User: My target is a calcium-binding protein from Hyphomicrobiales. Where does my starting nanobody sit on it?

Target: MLDKDNDATVDIAEAKQAGAAVFDRLDLDKDGTLDIDELSGRLTKEELEAGNPGHKETLTKDQYLAIVDLRFKGVDSSHDQKLDIQELSSPSGESLVKLIVYRILI

Starting binder: QVQLVESGGGLVQAGGSLRLSCAASERTLDDYNMGWFRQAPGKEREFVAAIRRSGGSTDYADSVKGRFTISRDNNKNTISLQMNSLKPEDTAVYYCAAQFPPFKFFHEKFVDHWGQGTQVTVSS

The predicted pose of the binder on its target:
């Protein structure tokens, strides 16, 4: 249930659900977009621009989740649409974790 | 924005009991899986107990099963850890943790909010 054992994995649906929750918590003014200040280092300016070419200073929730999807696929070396803790601990996995875990980044 | 504050730590004799509490600054704990971690000096932080946001499902580290009980009171926006039959090896700083679902596990890498910690010291 609340598992600390060997089968801890994250699937794409869970990653997107968690990412959506992070987005909603960062969107303090509830305008449906995040700017670079609200993203607080979770994306570089270059990544923000790549995810939203016409509106390079902000992202919608759908655009944020598309980035989650791309990062998930980049970490999923086994292509089974599941990531274990080892994959999530890799440098590319940590980039995904920044999008799906809400925490105060210093 | 969630601020977590632990209380109830202190010094206790082996075999004794303590009850830790963790209060949140806002009524947002209903949205979180909640739990406790602990860290003894010179050791890595370790999982102690977790309780799902629904309040029905709990999990414990093997070292505390049968001695510790986690509970939550969403009306008071608190969680508690009842610690019975305490041993010197339970000596640690205890941290309250909140993890947003949907993950099926409770792991420190996925904790969204941490408390500041409360010291528990069990003397022999």

Advisor: It covers a site built from helices, a short strand and loops. Its CDR3 loop makes most of the contacts, meeting nonpolar target residues such as V10, A18 and I85, along with charged E14. Structures and binding outcomes here are all computed predictions, not measurements. Numbering is sequential along each chain, and "the parent" means the best design so far.

User: What happens with F100→M, P102→L and F110→W?

Advisor: The mutant ranks far worse. In the parent, these CDR3 residues cover target A21, the helix around E14, and a nonpolar patch including V10 and L88, respectively. No reliable pose emerges for the mutant. Bulkier leucine or tryptophan might crowd the interface, but the edits cannot be separated.

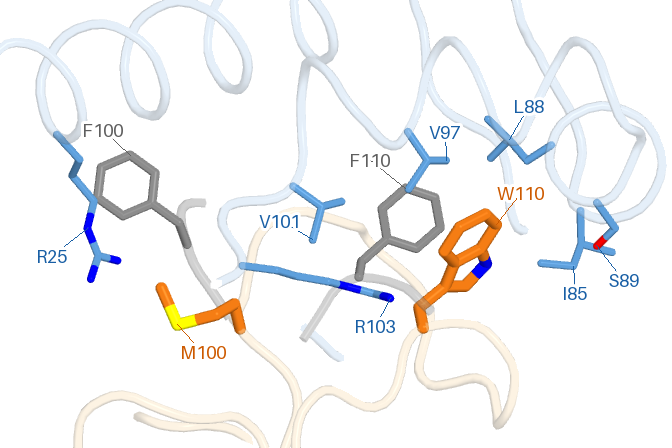
F110→W and F100→M near target R25, I85 and L88, with old side chains gray, new ones orange and target residues blue. Dashes in these pictures mark polar contacts in a single prediction; the text counts only contacts that most of the models share.

User: And R52→N, K109→I and F110→L?

Advisor: These are expected to enhance affinity, and the mutant becomes the parent. In CDR3, I109 gives up lysine's salt bridge to target E94 but lies against target I85 and L88, keeping the backbone hydrogen bond to target R103. A branched hydrocarbon plausibly suits those nonpolar neighbours. Binder L110 and CDR2's N52 make less contact than their predecessors, while binder F105 gains target T9.

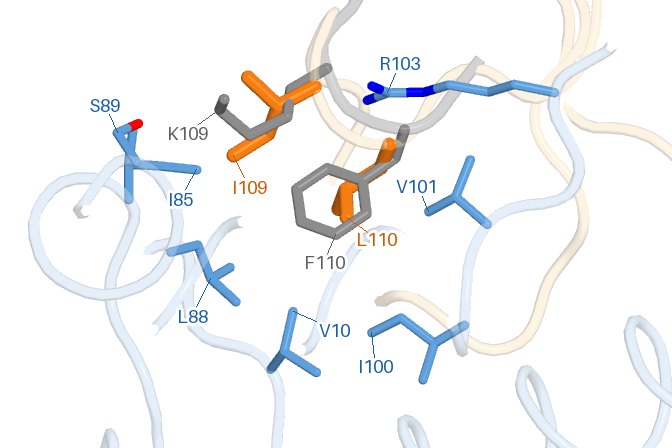
K109→I and F110→L with target V10, I85, L88 and R103.

User: What about I51→R, S57→H and D112→N?

Advisor: This mutant is predicted to bind far worse and has no dependable pose. The parent's I51 and S57, in CDR2, only graze target L2, and its D112 brushes the target loop around Y102. Such faint contacts do not explain the drop.

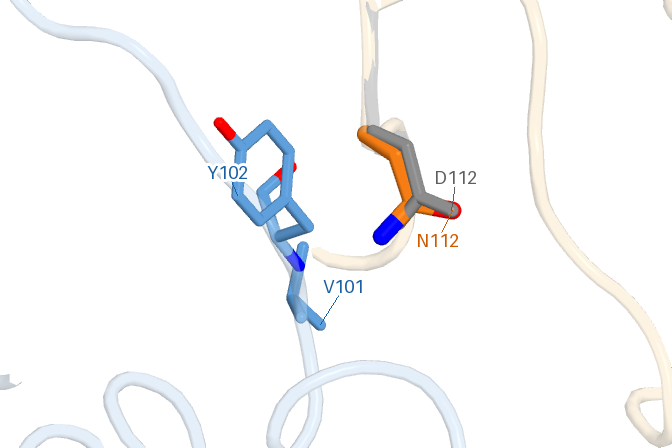
D112→N overlaid on the parent's pose, beside target V101 and Y102.

User: How do D59→Y, F105→Q and H107→L fare?

Advisor: The modelled interaction gets weaker. Binder Y59 newly reaches target D3 and K4, and Q105 hydrogen-bonds to target D3. However, position 105 loses target T9, V10 and I85, and position 107 moves from target I85 to A8. The new contacts may not repay that lost nonpolar coverage.

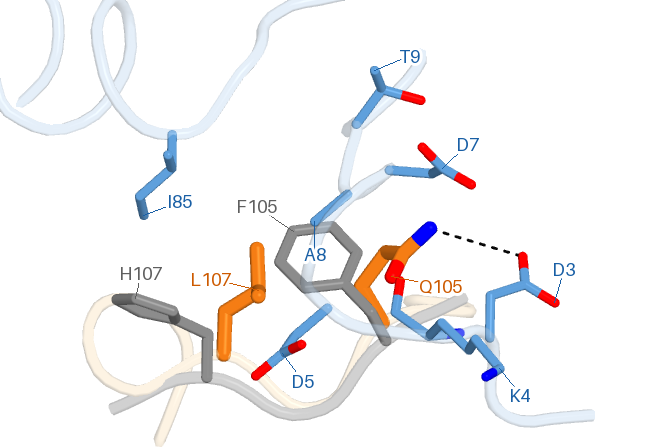
F105→Q and H107→L near target D3, A8, T9 and I85.

User: What do Y32→N, K104→G and F106→Y do?

Advisor: They are expected to reduce affinity. CDR1 loses its hydrogen bond from Y32 to target R25, and glycine removes the salt bridges from binder K104 to target D11 and E14. Binder Y106 only skims target L2, where phenylalanine rests firmly. Losing the polar pairings is a plausible cause.

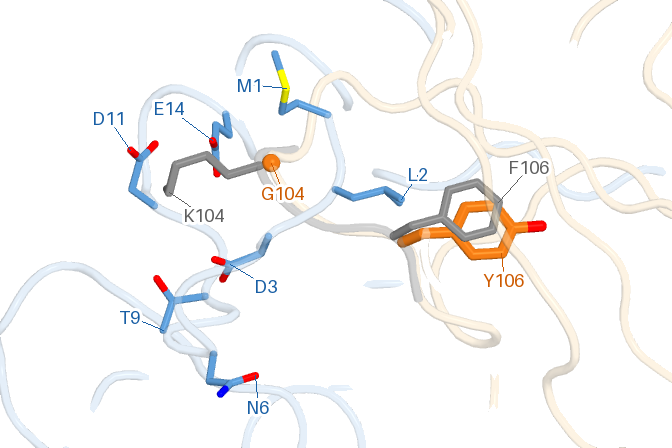
K104→G and F106→Y with target L2, D11 and E14.

User: And F105→Y, L110→Y and D112→M?

Advisor: The mutant ranks far worse and cannot be placed with confidence. The parent's F105 sits against target V10 and I85, with L110 lightly touching V10. Two tyrosines might force hydroxyl groups into nonpolar surroundings, while methionine removes a charge at binder position 112.

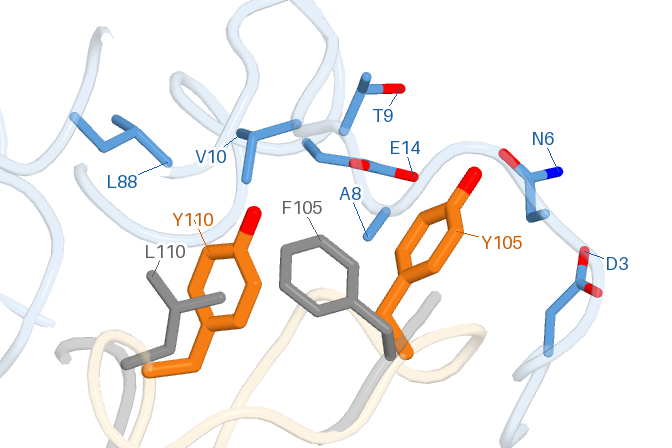
F105→Y and L110→Y overlaid on the parent's pose, near target A8, V10 and L88.

User: What about F100→D, P102→A and F105→D?

Advisor: This mutant is predicted to bind better and takes over as parent. Binder D105 keeps target A8 and hydrogen-bonds to the backbone of target T9, giving up the ring's contacts with V10 and I85. Binder D100 moves from target A21 to A18, A102 retains target Q17 and A18, and L110 settles against target V10. Smaller side chains may let CDR3 seat more closely, though no single edit can be credited.

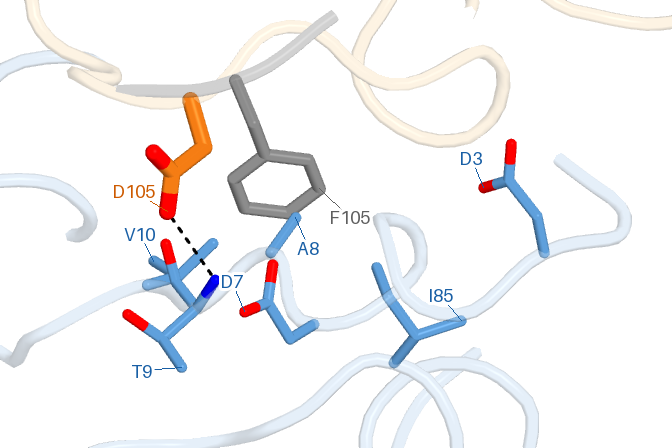
F105→D beside target A8, T9, V10 and I85.

User: How about D100→N, F103→I and D105→Y?

Advisor: The modelled interaction gets much weaker, and the binder adopts a different pose. Position 103 leaves target V10, E14, A18 and I100 for S89. Binder Y105 lands near target V97, away from the strand, and N100 has no stable partner. The F103 ring and the D105 hydrogen bond may both help locate the loop.

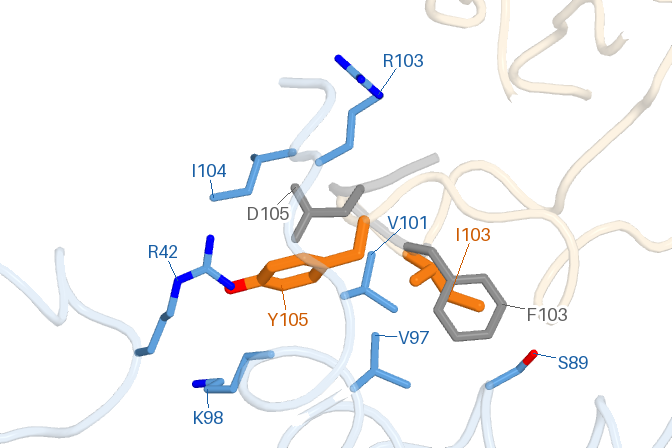
D105→Y and F103→I near target S89, V97 and K98, with the parent overlaid on the mutant's pose.

User: What comes of K104→Y, D105→L and D112→L?

Advisor: They are expected to reduce affinity sharply, with no trustworthy pose. In the parent, K104 pairs with target E14, D105 bonds to the target strand, and D112 pairs with target R25. The replacements cannot form salt bridges, and leucine's side chain cannot hydrogen-bond, which probably matters.

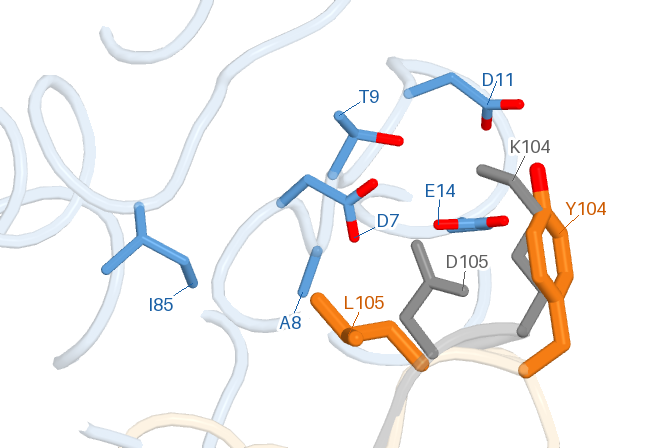
K104→Y and D105→L overlaid on the parent's pose, near target T9, D11 and E14.

User: And F103→Y, F106→D and I109→L?

Advisor: This mutant ranks far worse, and its placement is uncertain. The parent's F103 lies among target V10, A18 and I100, and its I109 against target I85 and L88, while F106 hardly reaches target M1. An added hydroxyl or altered branching could spoil a close fit, though the new charge could also contribute.

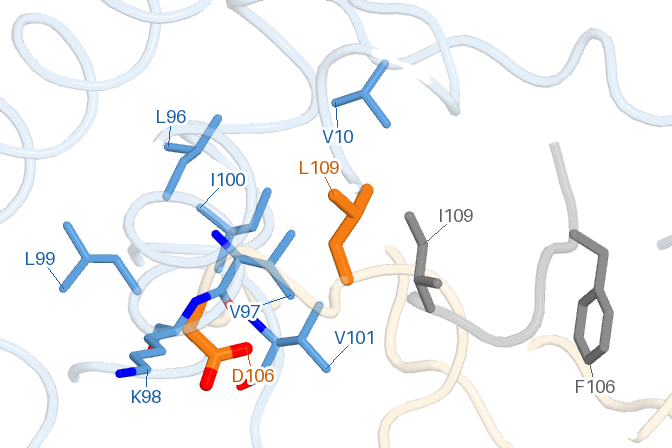
I109→L and F106→D overlaid on the parent's pose, with target V10, V97 and V101.

User: What happens with D105→I, H107→I and V111→Q?

Advisor: The mutant is predicted to bind far worse, in another pose. It loses the hydrogen bonds from binder D105 to target T9 and from binder H107 to target N6. Both isoleucines end up around target V97 and K98, and binder Q111 makes no lasting contact. Those polar bonds may specify the loop's position in a way hydrocarbons cannot.

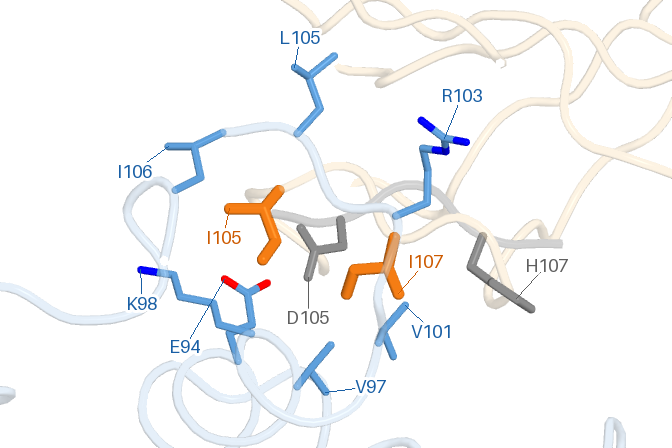
D105→I and H107→I near target V97, K98 and I106, with the parent overlaid on the mutant's pose.

User: How do D105→Q, V111→D and D112→L fare?

Advisor: The modelled interaction becomes far weaker, without a settled pose. Leucine cannot reproduce binder D112's salt bridge to target R25 or its hydrogen bond to the backbone of target Y102. Glutamine may fit poorly against target T9. The parent's V111 has only glancing contacts, so its role is unclear.

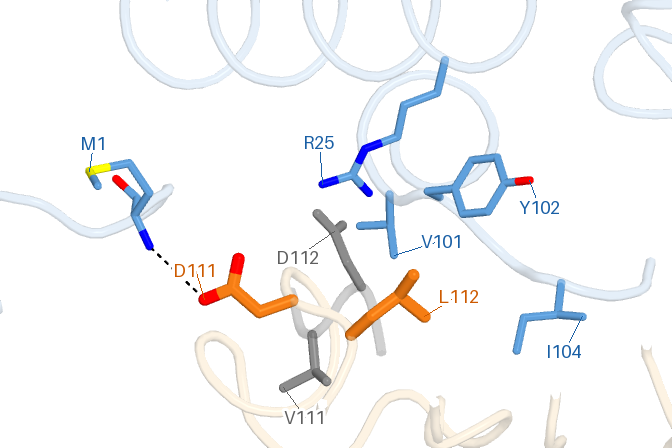
D112→L and V111→D with target R25, V101 and Y102.

User: What about K104→R, D105→E and E108→G?

Advisor: The mutant ranks far worse and yields no convincing pose. Positions 104 and 105 keep their charges, so their contacts with target E14 and T9 may depend on length and shape. The parent's E108 has no regular target partner, but glycine there might loosen CDR3.

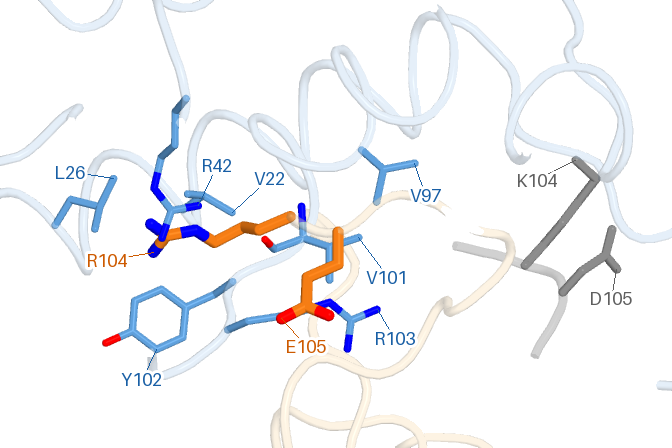
K104→R and D105→E overlaid on the parent's pose, with target V97, V101 and Y102.

User: And E108→D, L110→M and V111→P?

Advisor: These are expected to reduce affinity greatly, leaving the pose unresolved. Of the three parent residues, only L110 has a firm contact, with target V10. Proline restricts the backbone and removes its amide hydrogen, so loop distortion is possible, but the contacts do not settle the cause.

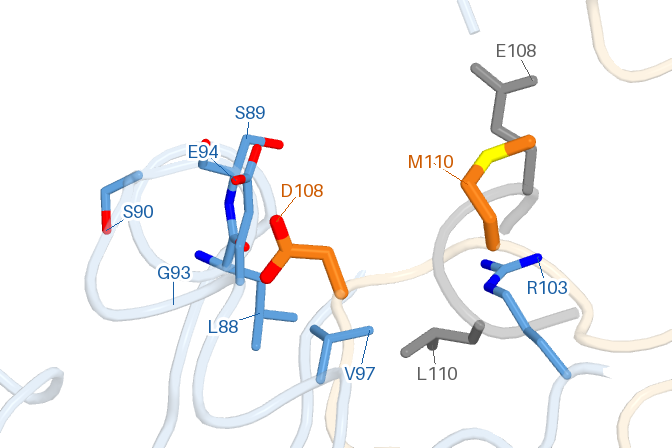
E108→D and L110→M overlaid on the parent's pose, near target L88, S89 and V97.

User: What do L29→I, I51→G and D112→E do?

Advisor: The modelled interaction gets stronger, making this mutant the parent. Binder E112 keeps the salt bridge to target R25 and contact with Y102, but loses the backbone hydrogen bond. Positions 29 and 51 have no steady contact before or after. Binder R27 replaces Y32 in lying against target R25, while I109 loses target L88 and H113 loses target Y102. These contacts do not clearly explain the gain.

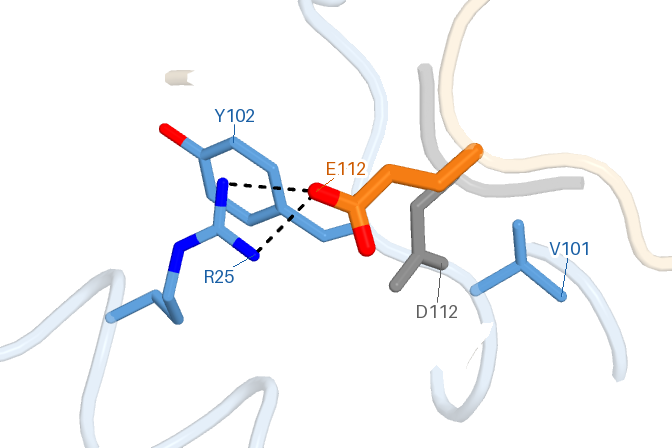
D112→E beside target R25, V101 and Y102.

User: How about E108→I, I109→V and E112→Q?

Advisor: This mutant is predicted to bind far worse. The shorter V109 keeps its backbone bond to target R103 but loses target I85 and S89. Neutral Q112 still meets target Y102, without the salt bridge to R25. Position 108 stays peripheral, so those two losses are the likelier causes.

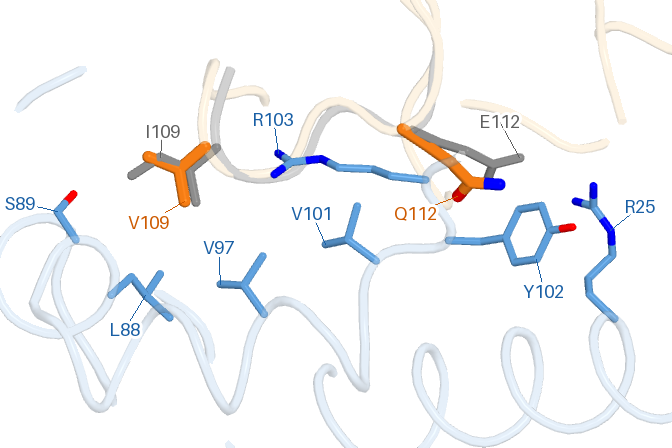
I109→V and E112→Q with target R25, S89, Y102 and R103.

User: And R27→K, D105→R and E112→I?

Advisor: The mutant ranks far worse, and its pose shifts. Binder R105 bonds to the backbone of target D5 instead of T9, and the salt bridges to target R25 and E14 both disappear. In CDR1, K27 still holds a positive charge near target R25. New contacts at the target's N-terminus apparently do not compensate.

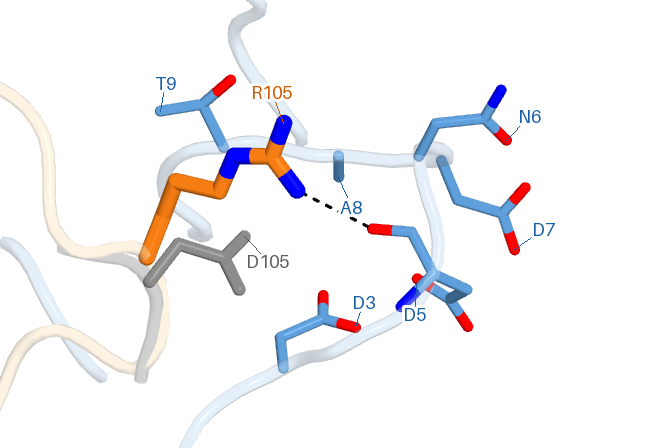
D105→R near target D5, A8 and T9.

User: What happens with K104→S, L110→F and E112→D?

Advisor: They are expected to reduce affinity. Binder S104 offers target E14 a hydrogen bond in place of a salt bridge. Binder F110 adds target L88, and D112 regains its bond to the backbone of target Y102. However, binder D100 loses target A18 and F103 loses target E14, so a looser hold on that helix may outweigh the gains.

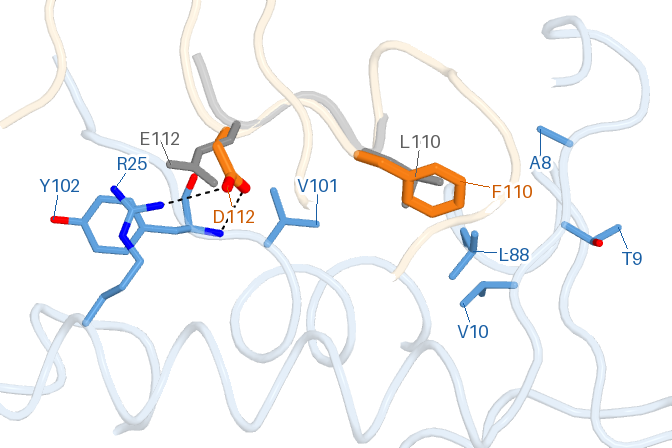
E112→D and L110→F with target V10, R25, L88 and Y102.

User: Which design is best overall?

Advisor: The one carrying L29→I, I51→G, R52→N, F100→D, P102→A, F105→D, K109→I, F110→L and D112→E. It ranks far better than the start, with a confidently predicted interface.

Final binder: QVQLVESGGGLVQAGGSLRLSCAASERTIDDYNMGWFRQAPGKEREFVAAGNRSGGSTDYADSVKGRFTISRDNNKNTISLQMNSLKPEDTAVYYCAAQDPAFKDFHEILVEHWGQGTQVTVSS

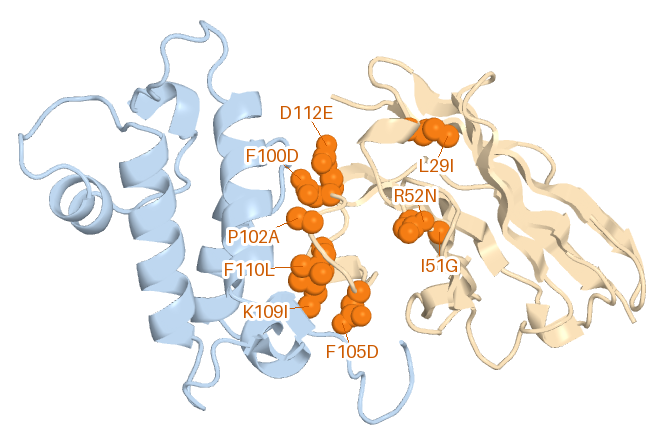
The whole final complex, with the target pale blue, the binder pale orange and side chains that differ from the start as orange spheres.

User: What does this target want from a binder?

Advisor: The predictions favor a CDR3 that combines fitted nonpolar side chains with well-placed charges, although grouped edits make each preference an inference. On the nonpolar side, they favor phenylalanine at 103 against target V10, A18 and I100, isoleucine at 109 against target I85, and leucine at 110 against target V10. Compact D100 and A102 suit the helix around target A18, and histidine at 107 covers target A8 and I85.

On the polar side, they favor lysine at 104 for target E14, a short aspartate at 105 for the backbone of target T9, and an acid at 112 for target R25, with glutamate in the best design. Binder positions 109 and 111 add backbone hydrogen bonds to target R103.

They argue against removing the charges at 104 or 112, replacing F103, or exchanging D105 for anything longer or more hydrophobic. Even conservative swaps appear in mutants that rank far worse, so shape seems to matter alongside charge.